# Fitting a helical minibinder to a head-tail adaptor protein

This site on the head-tail adaptor protein poses a mixed chemical problem. Its strands and loops present aromatic and aliphatic side chains, which favor burial, alongside polar and charged groups, which need water or a partner. A 74-residue helical minibinder has to accommodate both. Nothing here has been assayed: all structures and effects on binding are a model's predictions.

Target: MDIAHLLNRVLEVWRTVRSPDGGGGWETALVRQADVFAKVDQPSAAEQLLAQQGGAEHTHSVYLLPGADVRRGDELRGGSQTFRVVSVVEPSAPVYRKAECHLVEKEGA

Starting binder: SKALFDFMKKARGDIALLFEDIFEKGEGMTKEEVKEYLKREVRKIMIKNGFDPNDKEIAETTTQFAFMIYLDKQ

Modelled complex:
Amino acid sequence: MDIAHLLNRVLEVWRTVRSPDGGGGWETALVRQADVFAKVDQPSAAEQLLAQQGGAEHTHSVYLLPGADVRRGDELRGGSQTFRVVSVVEPSAPVYRKAECHLVEKEGA
Amino acid sequence: SKALFDFMKKARGDIALLFEDIFEKGEGMTKEEVKEYLKREVRKIMIKNGFDPNDKEIAETTTQFAFMIYLDKQ
């Protein structure tokens, strides 16, 4: 078993906020929200194989505590990594939240 | 809370080992038995890392988190 897929982390939640720019348009900024505790999994062997076949980005499952305010489009930042939230899945009972994320590849960092 | 985040950060290695352990030992346990096992082990991890084992927020949150991940990966 690869122990790396069991990583436990505290991640910063960053959210795009739109506001009027004063000239009739909009401006956006990433604004830090509350921090969350998260377990970030590596893609499974099956998920990695599917990505290789289709050229898709690697997807990471991020397990969150119930009530964590994480939404589609948020960034989860920690260490030198940034995870872009693609979707959030909640079971019918509010026992946990699961975010499917893409690891944002750094260029020129 | 700050105490919860401090615990999670300090104990993250112990919590990772607990995940590895429960995936092995959970075979042959009911879901209720797994949850009780996790409660006991979390209490031990809290004590080991210098946290009050009667801190309900830390104990319940950590146990629930481990239990949820165990259930999802079944």

Each mutant is made from the best design so far, called the reference, and compared with it. The first reference is the starting binder, which the model cannot place reliably on the target.

## 1. Asp72Glu

Binder Asp72, in helix 3, has no assignable contacts and gains a methylene. Binding to the target under Asp72Glu is predicted to be impaired. The placement stays uncertain, so contacts offer no explanation, and Asp72 is retained.

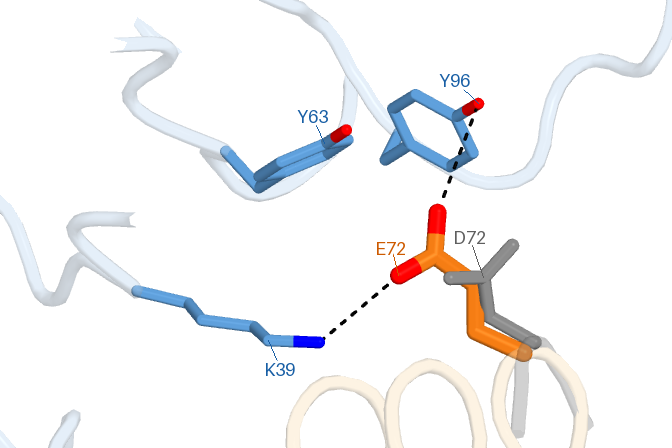
Asp72Glu near target Lys39, Tyr63 and Tyr96, with the old binder overlaid on the new pose (old side chain gray, new orange, target residues blue). Throughout, dashed lines are the polar contacts of just the one model drawn; the text goes by what most predictions agree on, which may be fewer bonds.

## 2. Gln64Lys and Asp72Met

These helix 3 mutations add a positive charge and remove a negative one, at positions without established partners. The modelled interface after the pair is plausibly less stable. No dependable pose emerges, and their effects cannot be separated. Both are dropped.

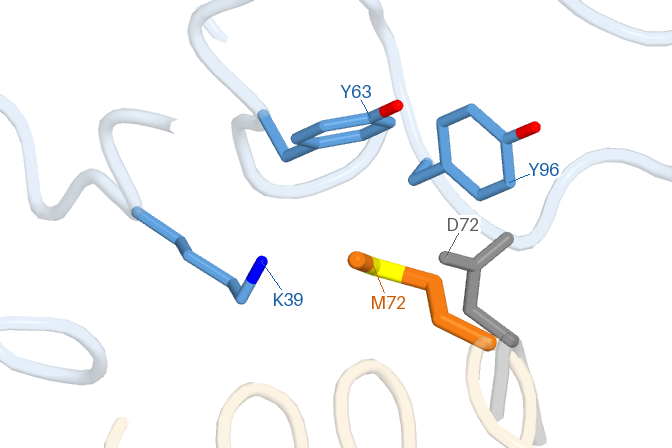
Asp72Met near target Lys39, Tyr63 and Tyr96, with the old binder overlaid on the new pose.

## 3. Met8Glu

An acid replaces binder Met8 in helix 1, whose contacts are undefined. Met8Glu seems to diminish predicted affinity. Losing a nonpolar side chain may be the cost, though no reliable pose confirms this. Met8 stays.

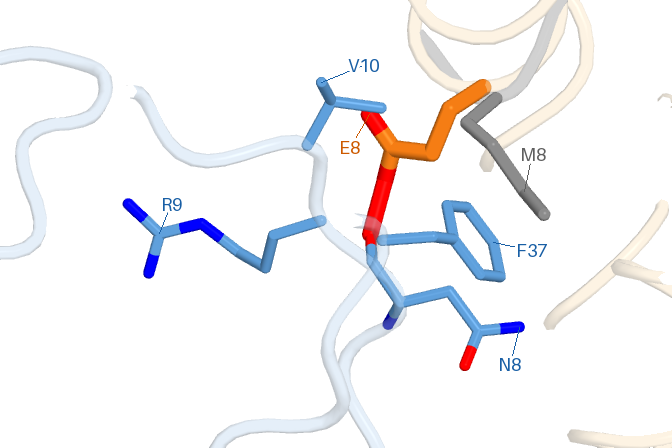
Met8Glu near target Asn8, Arg9, Val10 and Phe37, with the old binder overlaid on the new pose.

## 4. Asp72His

Binder Asp72, still without known partners, trades its carboxylate for an imidazole. Binding under Asp72His is computed to be impaired, and the docking remains unresolved. Glutamate also fares worse, suggesting that both the length and charge of the retained aspartate may matter.

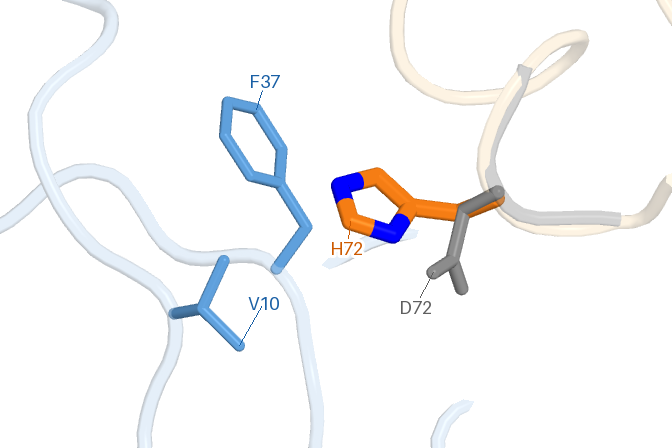
Asp72His near target Val10 and Phe37, with the old binder overlaid on the new pose.

## 5. Ile15Met

Flexible methionine replaces branched Ile15 in helix 1, where contacts cannot be assigned. The modelled interface is plausibly as stable as before. This hydrophobic exchange leaves the pose unsettled and the reference unchanged.

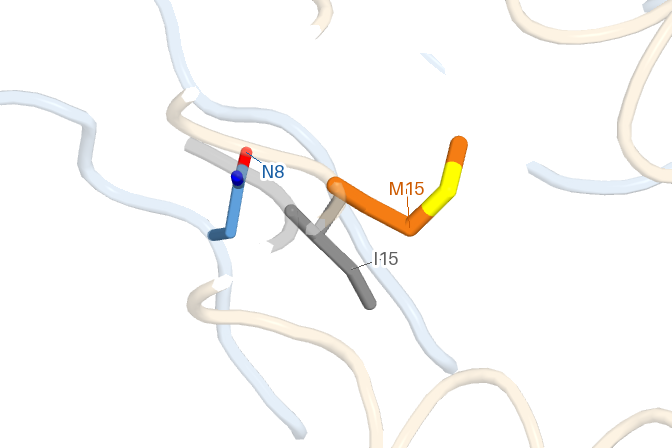
Ile15Met beside target Asn8.

## 6. Thr61Ser

Binder Thr61, in helix 3 and without defined contacts, loses a methyl group. Thr61Ser seems to enhance predicted affinity greatly. The binder now has a definite pose, yet Ser61 makes no persistent contact with the target. The effect is presumably indirect, perhaps because removing a β-branch eases helix formation or packing. This mutant becomes the reference.

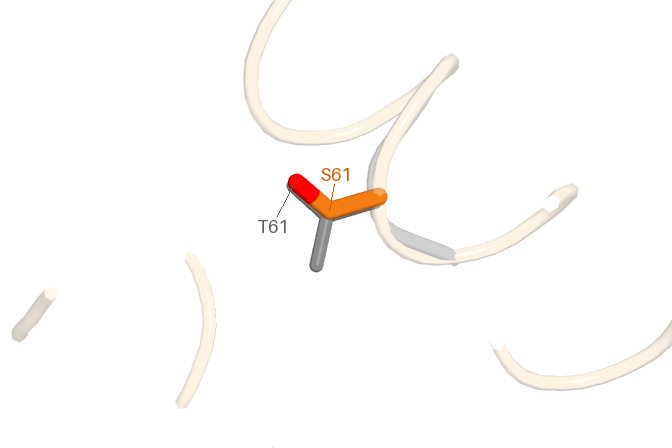
Thr61Ser, with the old binder overlaid on the new pose and no target residue close enough to draw.

## 7. Arg12Ile

Binder Arg12, in helix 1, rests against target Asn8 and Phe37 and makes a backbone hydrogen bond with Asn8. Binding under Arg12Ile is predicted to be severely impaired. The model can no longer place the binder, so arginine may help settle the pose in this sequence. Arg12 is retained.

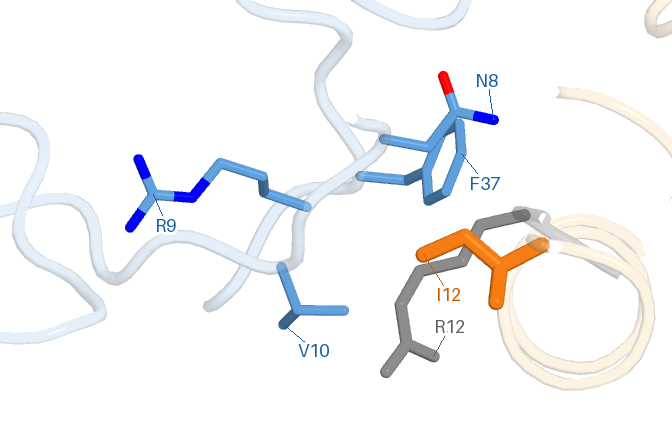
Arg12Ile near target Asn8, Arg9, Val10 and Phe37.

## 8. Ile15Gln and Ile69Tyr

Binder Ile15 only grazes target Asn8, while Ile69 in helix 3 nestles against target Lys39, Tyr63 and Tyr96. The modelled interface after both mutations is plausibly much less stable. The pose becomes unreliable. Tyrosine may crowd the space that isoleucine fills, but the glutamine could also contribute. Neither is kept.

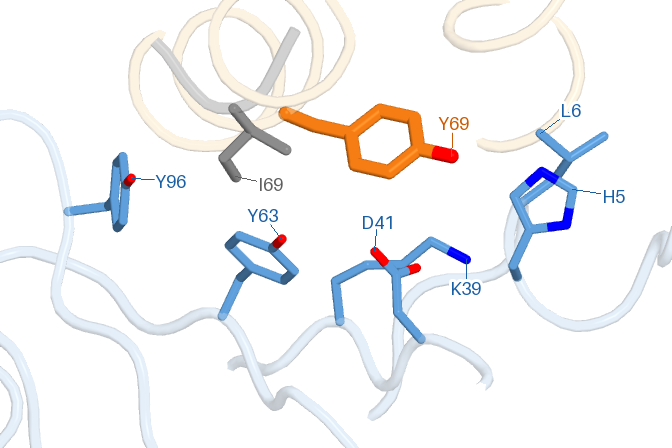
Ile69Tyr among target His5, Leu6, Lys39, Asp41, Tyr63 and Tyr96.

## 9. Met8Phe

Binder Met8 lies against target Phe37 and Leu65. Met8Phe seems to diminish predicted affinity sharply. No clear pose survives, and Met8 stays. Since glutamate also loses ground, this patch probably suits a nonpolar chain that can bend to fit, as a rigid ring cannot.

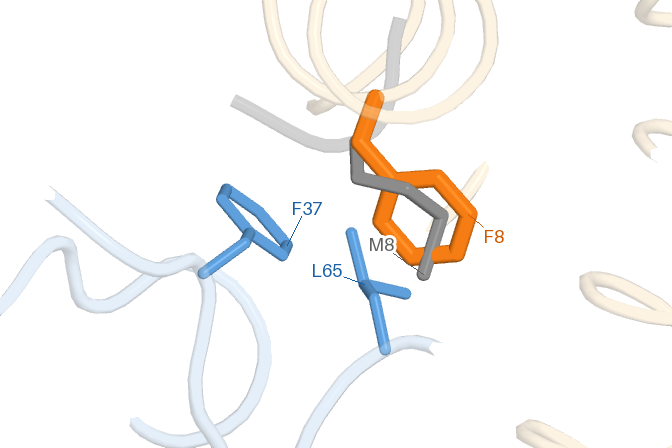
Met8Phe beside target Phe37 and Leu65.

## 10. Phe19Leu

Binder Phe19, in helix 1, leans on target Lys39. Binding under Phe19Leu is expected to be strongly impaired. The docking becomes uncertain, possibly because leucine lacks the reach and flat face to cover the lysine's hydrocarbon stem. The reference keeps Phe19.

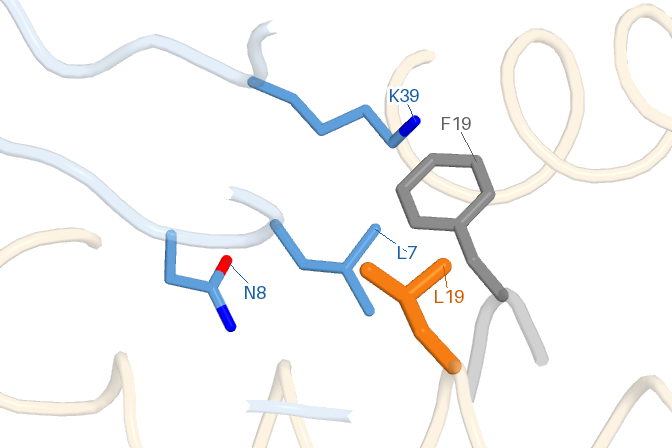
Phe19Leu near target Leu7, Asn8 and Lys39.

## 11. Glu57Lys

This mutation reverses the charge of binder Glu57, a helix 3 residue with no lasting target contact. The modelled interface after Glu57Lys is plausibly more stable. Lys57 has no regular target partner either, so contacts do not explain the gain, although longer-range electrostatics might. It joins Ser61 in the reference.

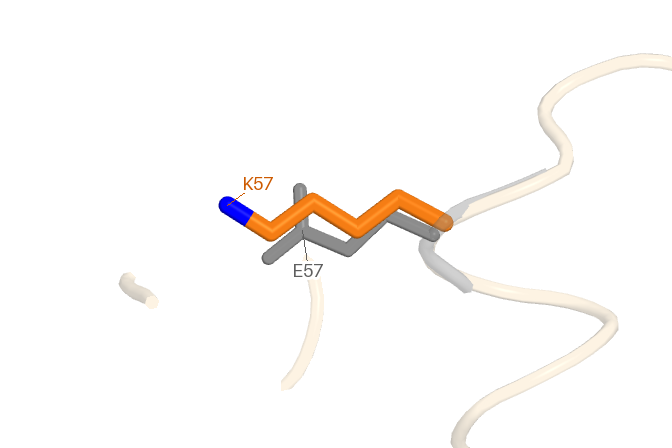
Glu57Lys, with no target residue close enough to draw.

## 12. Phe5Asn and Arg12Asn

In helix 1, binder Phe5 covers target Asp35, Val36 and Phe37, while Arg12 engages target Asn8 and Phe37. The two asparagines seem to diminish predicted affinity greatly. The binder loses its defined placement. Short amides probably leave target Phe37 poorly covered, but neither mutation is isolated. Both are discarded.

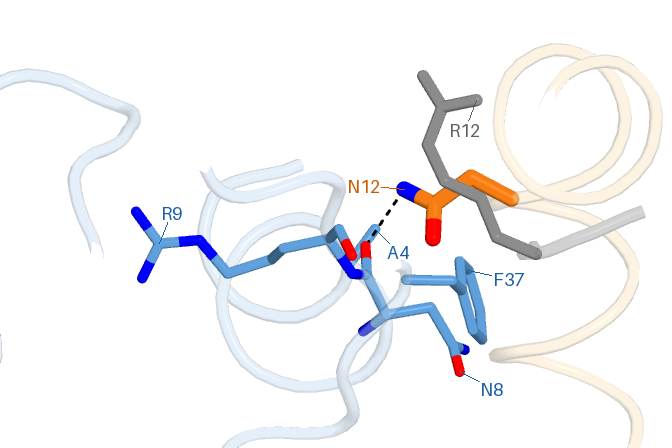
Arg12Asn near target Ala4, Asn8, Arg9 and Phe37.

## 13. Lys73His

Binder Lys73, near the end of helix 3, forms a salt bridge with target Asp41. Binding under Lys73His is predicted to be preserved. His73 hydrogen-bonds to Asp41 and meets target Tyr63, while binder Asp72 loses its packing against target Tyr96. Gains and losses may cancel, and the reference stands.

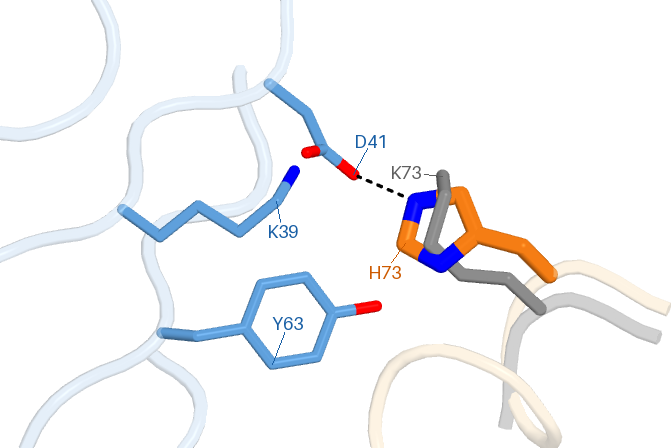
Lys73His near target Lys39, Asp41 and Tyr63.

## 14. Arg12Ile and Lys73His

Binder Arg12 contacts target Asn8 and Phe37, and binder Lys73 pairs with target Asp41. The modelled interface after both mutations is plausibly more stable. Ile12 keeps the packing and the backbone hydrogen bond to Asn8, and also reaches target Arg9. His73 again engages target Asp41 and Tyr63, and binder Asp72 again parts from target Tyr96.

The added packing may help, but neither mutation earns the credit alone. Lys73His by itself is neutral, and Arg12Ile fares far worse without Lys57 and His73, so its effect apparently depends on the surrounding sequence. Both enter the reference.

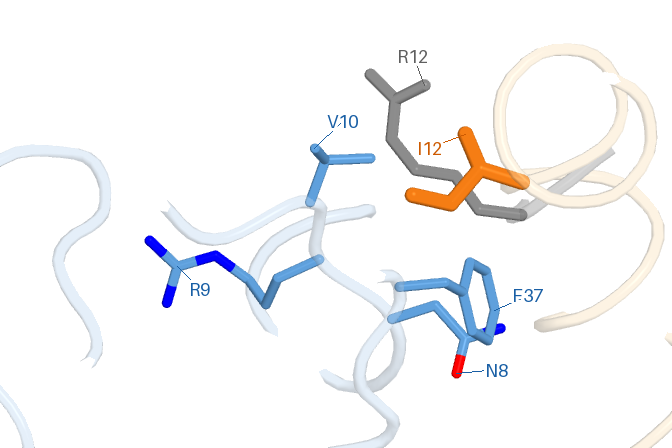
Arg12Ile beside target Asn8, Arg9, Val10 and Phe37.

## 15. Ile12Leu and Ile15Arg

Binder Ile12 sits against target Asn8, Arg9 and Phe37, while Ile15 just brushes Asn8 and Phe37. The pair seems to diminish predicted affinity sharply. Leu12 keeps the same partners and backbone hydrogen bond, but Arg15 finds no stable target contact. Target Lys39 also shifts its packing from binder Ile69 to binder Phe65. The binder may be seated less favorably, through either mutation or both, and neither is adopted.

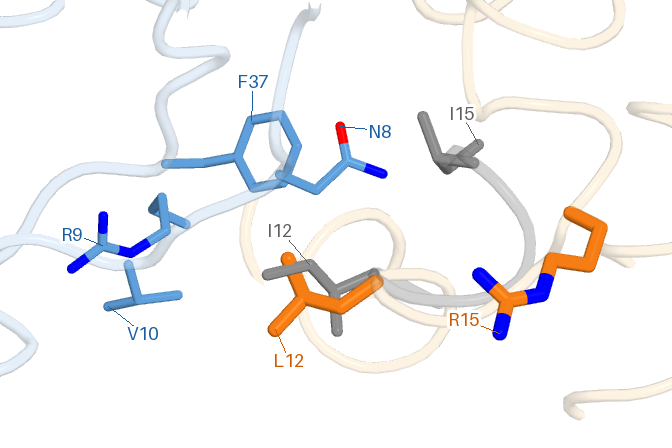
Ile12Leu and Ile15Arg near target Asn8, Arg9, Val10 and Phe37.

## 16. Gln64Asp

Binder Gln64, in helix 3, touches target Val95. Binding under Gln64Asp is computed to be preserved. Asp64 still reaches Val95, suggesting that this contact does not require glutamine's length or amide. The reference keeps Gln64.

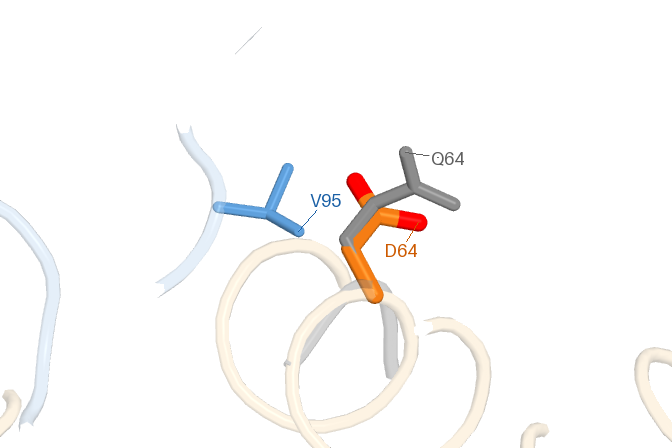
Gln64Asp beside target Val95.

## The resulting design

The best design is mutant 14, carrying Arg12Ile, Glu57Lys, Thr61Ser and Lys73His. Its predicted binding is far better than the starting binder's, and its interface is modelled with confidence.

Final binder: SKALFDFMKKAIGDIALLFEDIFEKGEGMTKEEVKEYLKREVRKIMIKNGFDPNDKKIAESTTQFAFMIYLDHQ

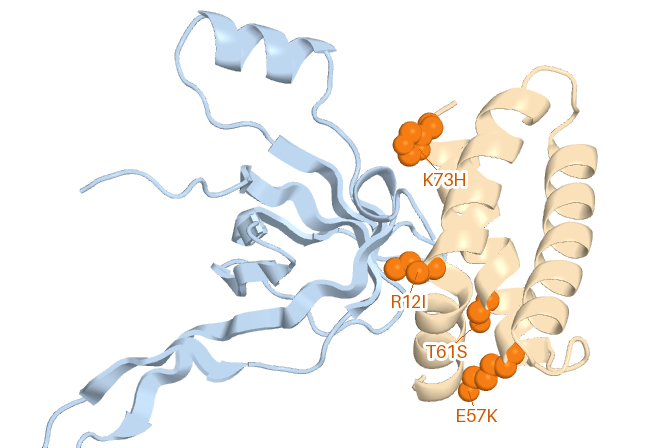
The final complex, with the target pale blue, the binder pale orange and side chains that differ from the start as orange spheres.

## What this target wants

The predictions favor nonpolar coverage around target Phe37 and Leu65. Binder helix 1 supplies it with Leu4, aromatic Phe5 and flexible Met8, while Phe19 lays its ring against target Lys39. Binder position 12 adds packing and a backbone hydrogen bond to target Asn8, with isoleucine favored only in the design that also has Lys57 and His73.

On helix 3, hydrophobic Phe65, Met68 and Ile69 together cover the region around target Tyr63, Val95 and Tyr96. Polar partners complete the interface: a short acid at binder position 72 for target Tyr63 and Lys98, and histidine or lysine at 73 for target Asp41. Away from the contacts, the model prefers Ser61 and Lys57 in the binder.

The predictions argue against glutamate or phenylalanine at binder position 8, leucine at 19, and replacing Asp72. On the weaker evidence of paired mutations, they also discourage short amides at 5 and 12, polar or charged residues at 15, and a bulky ring at 69.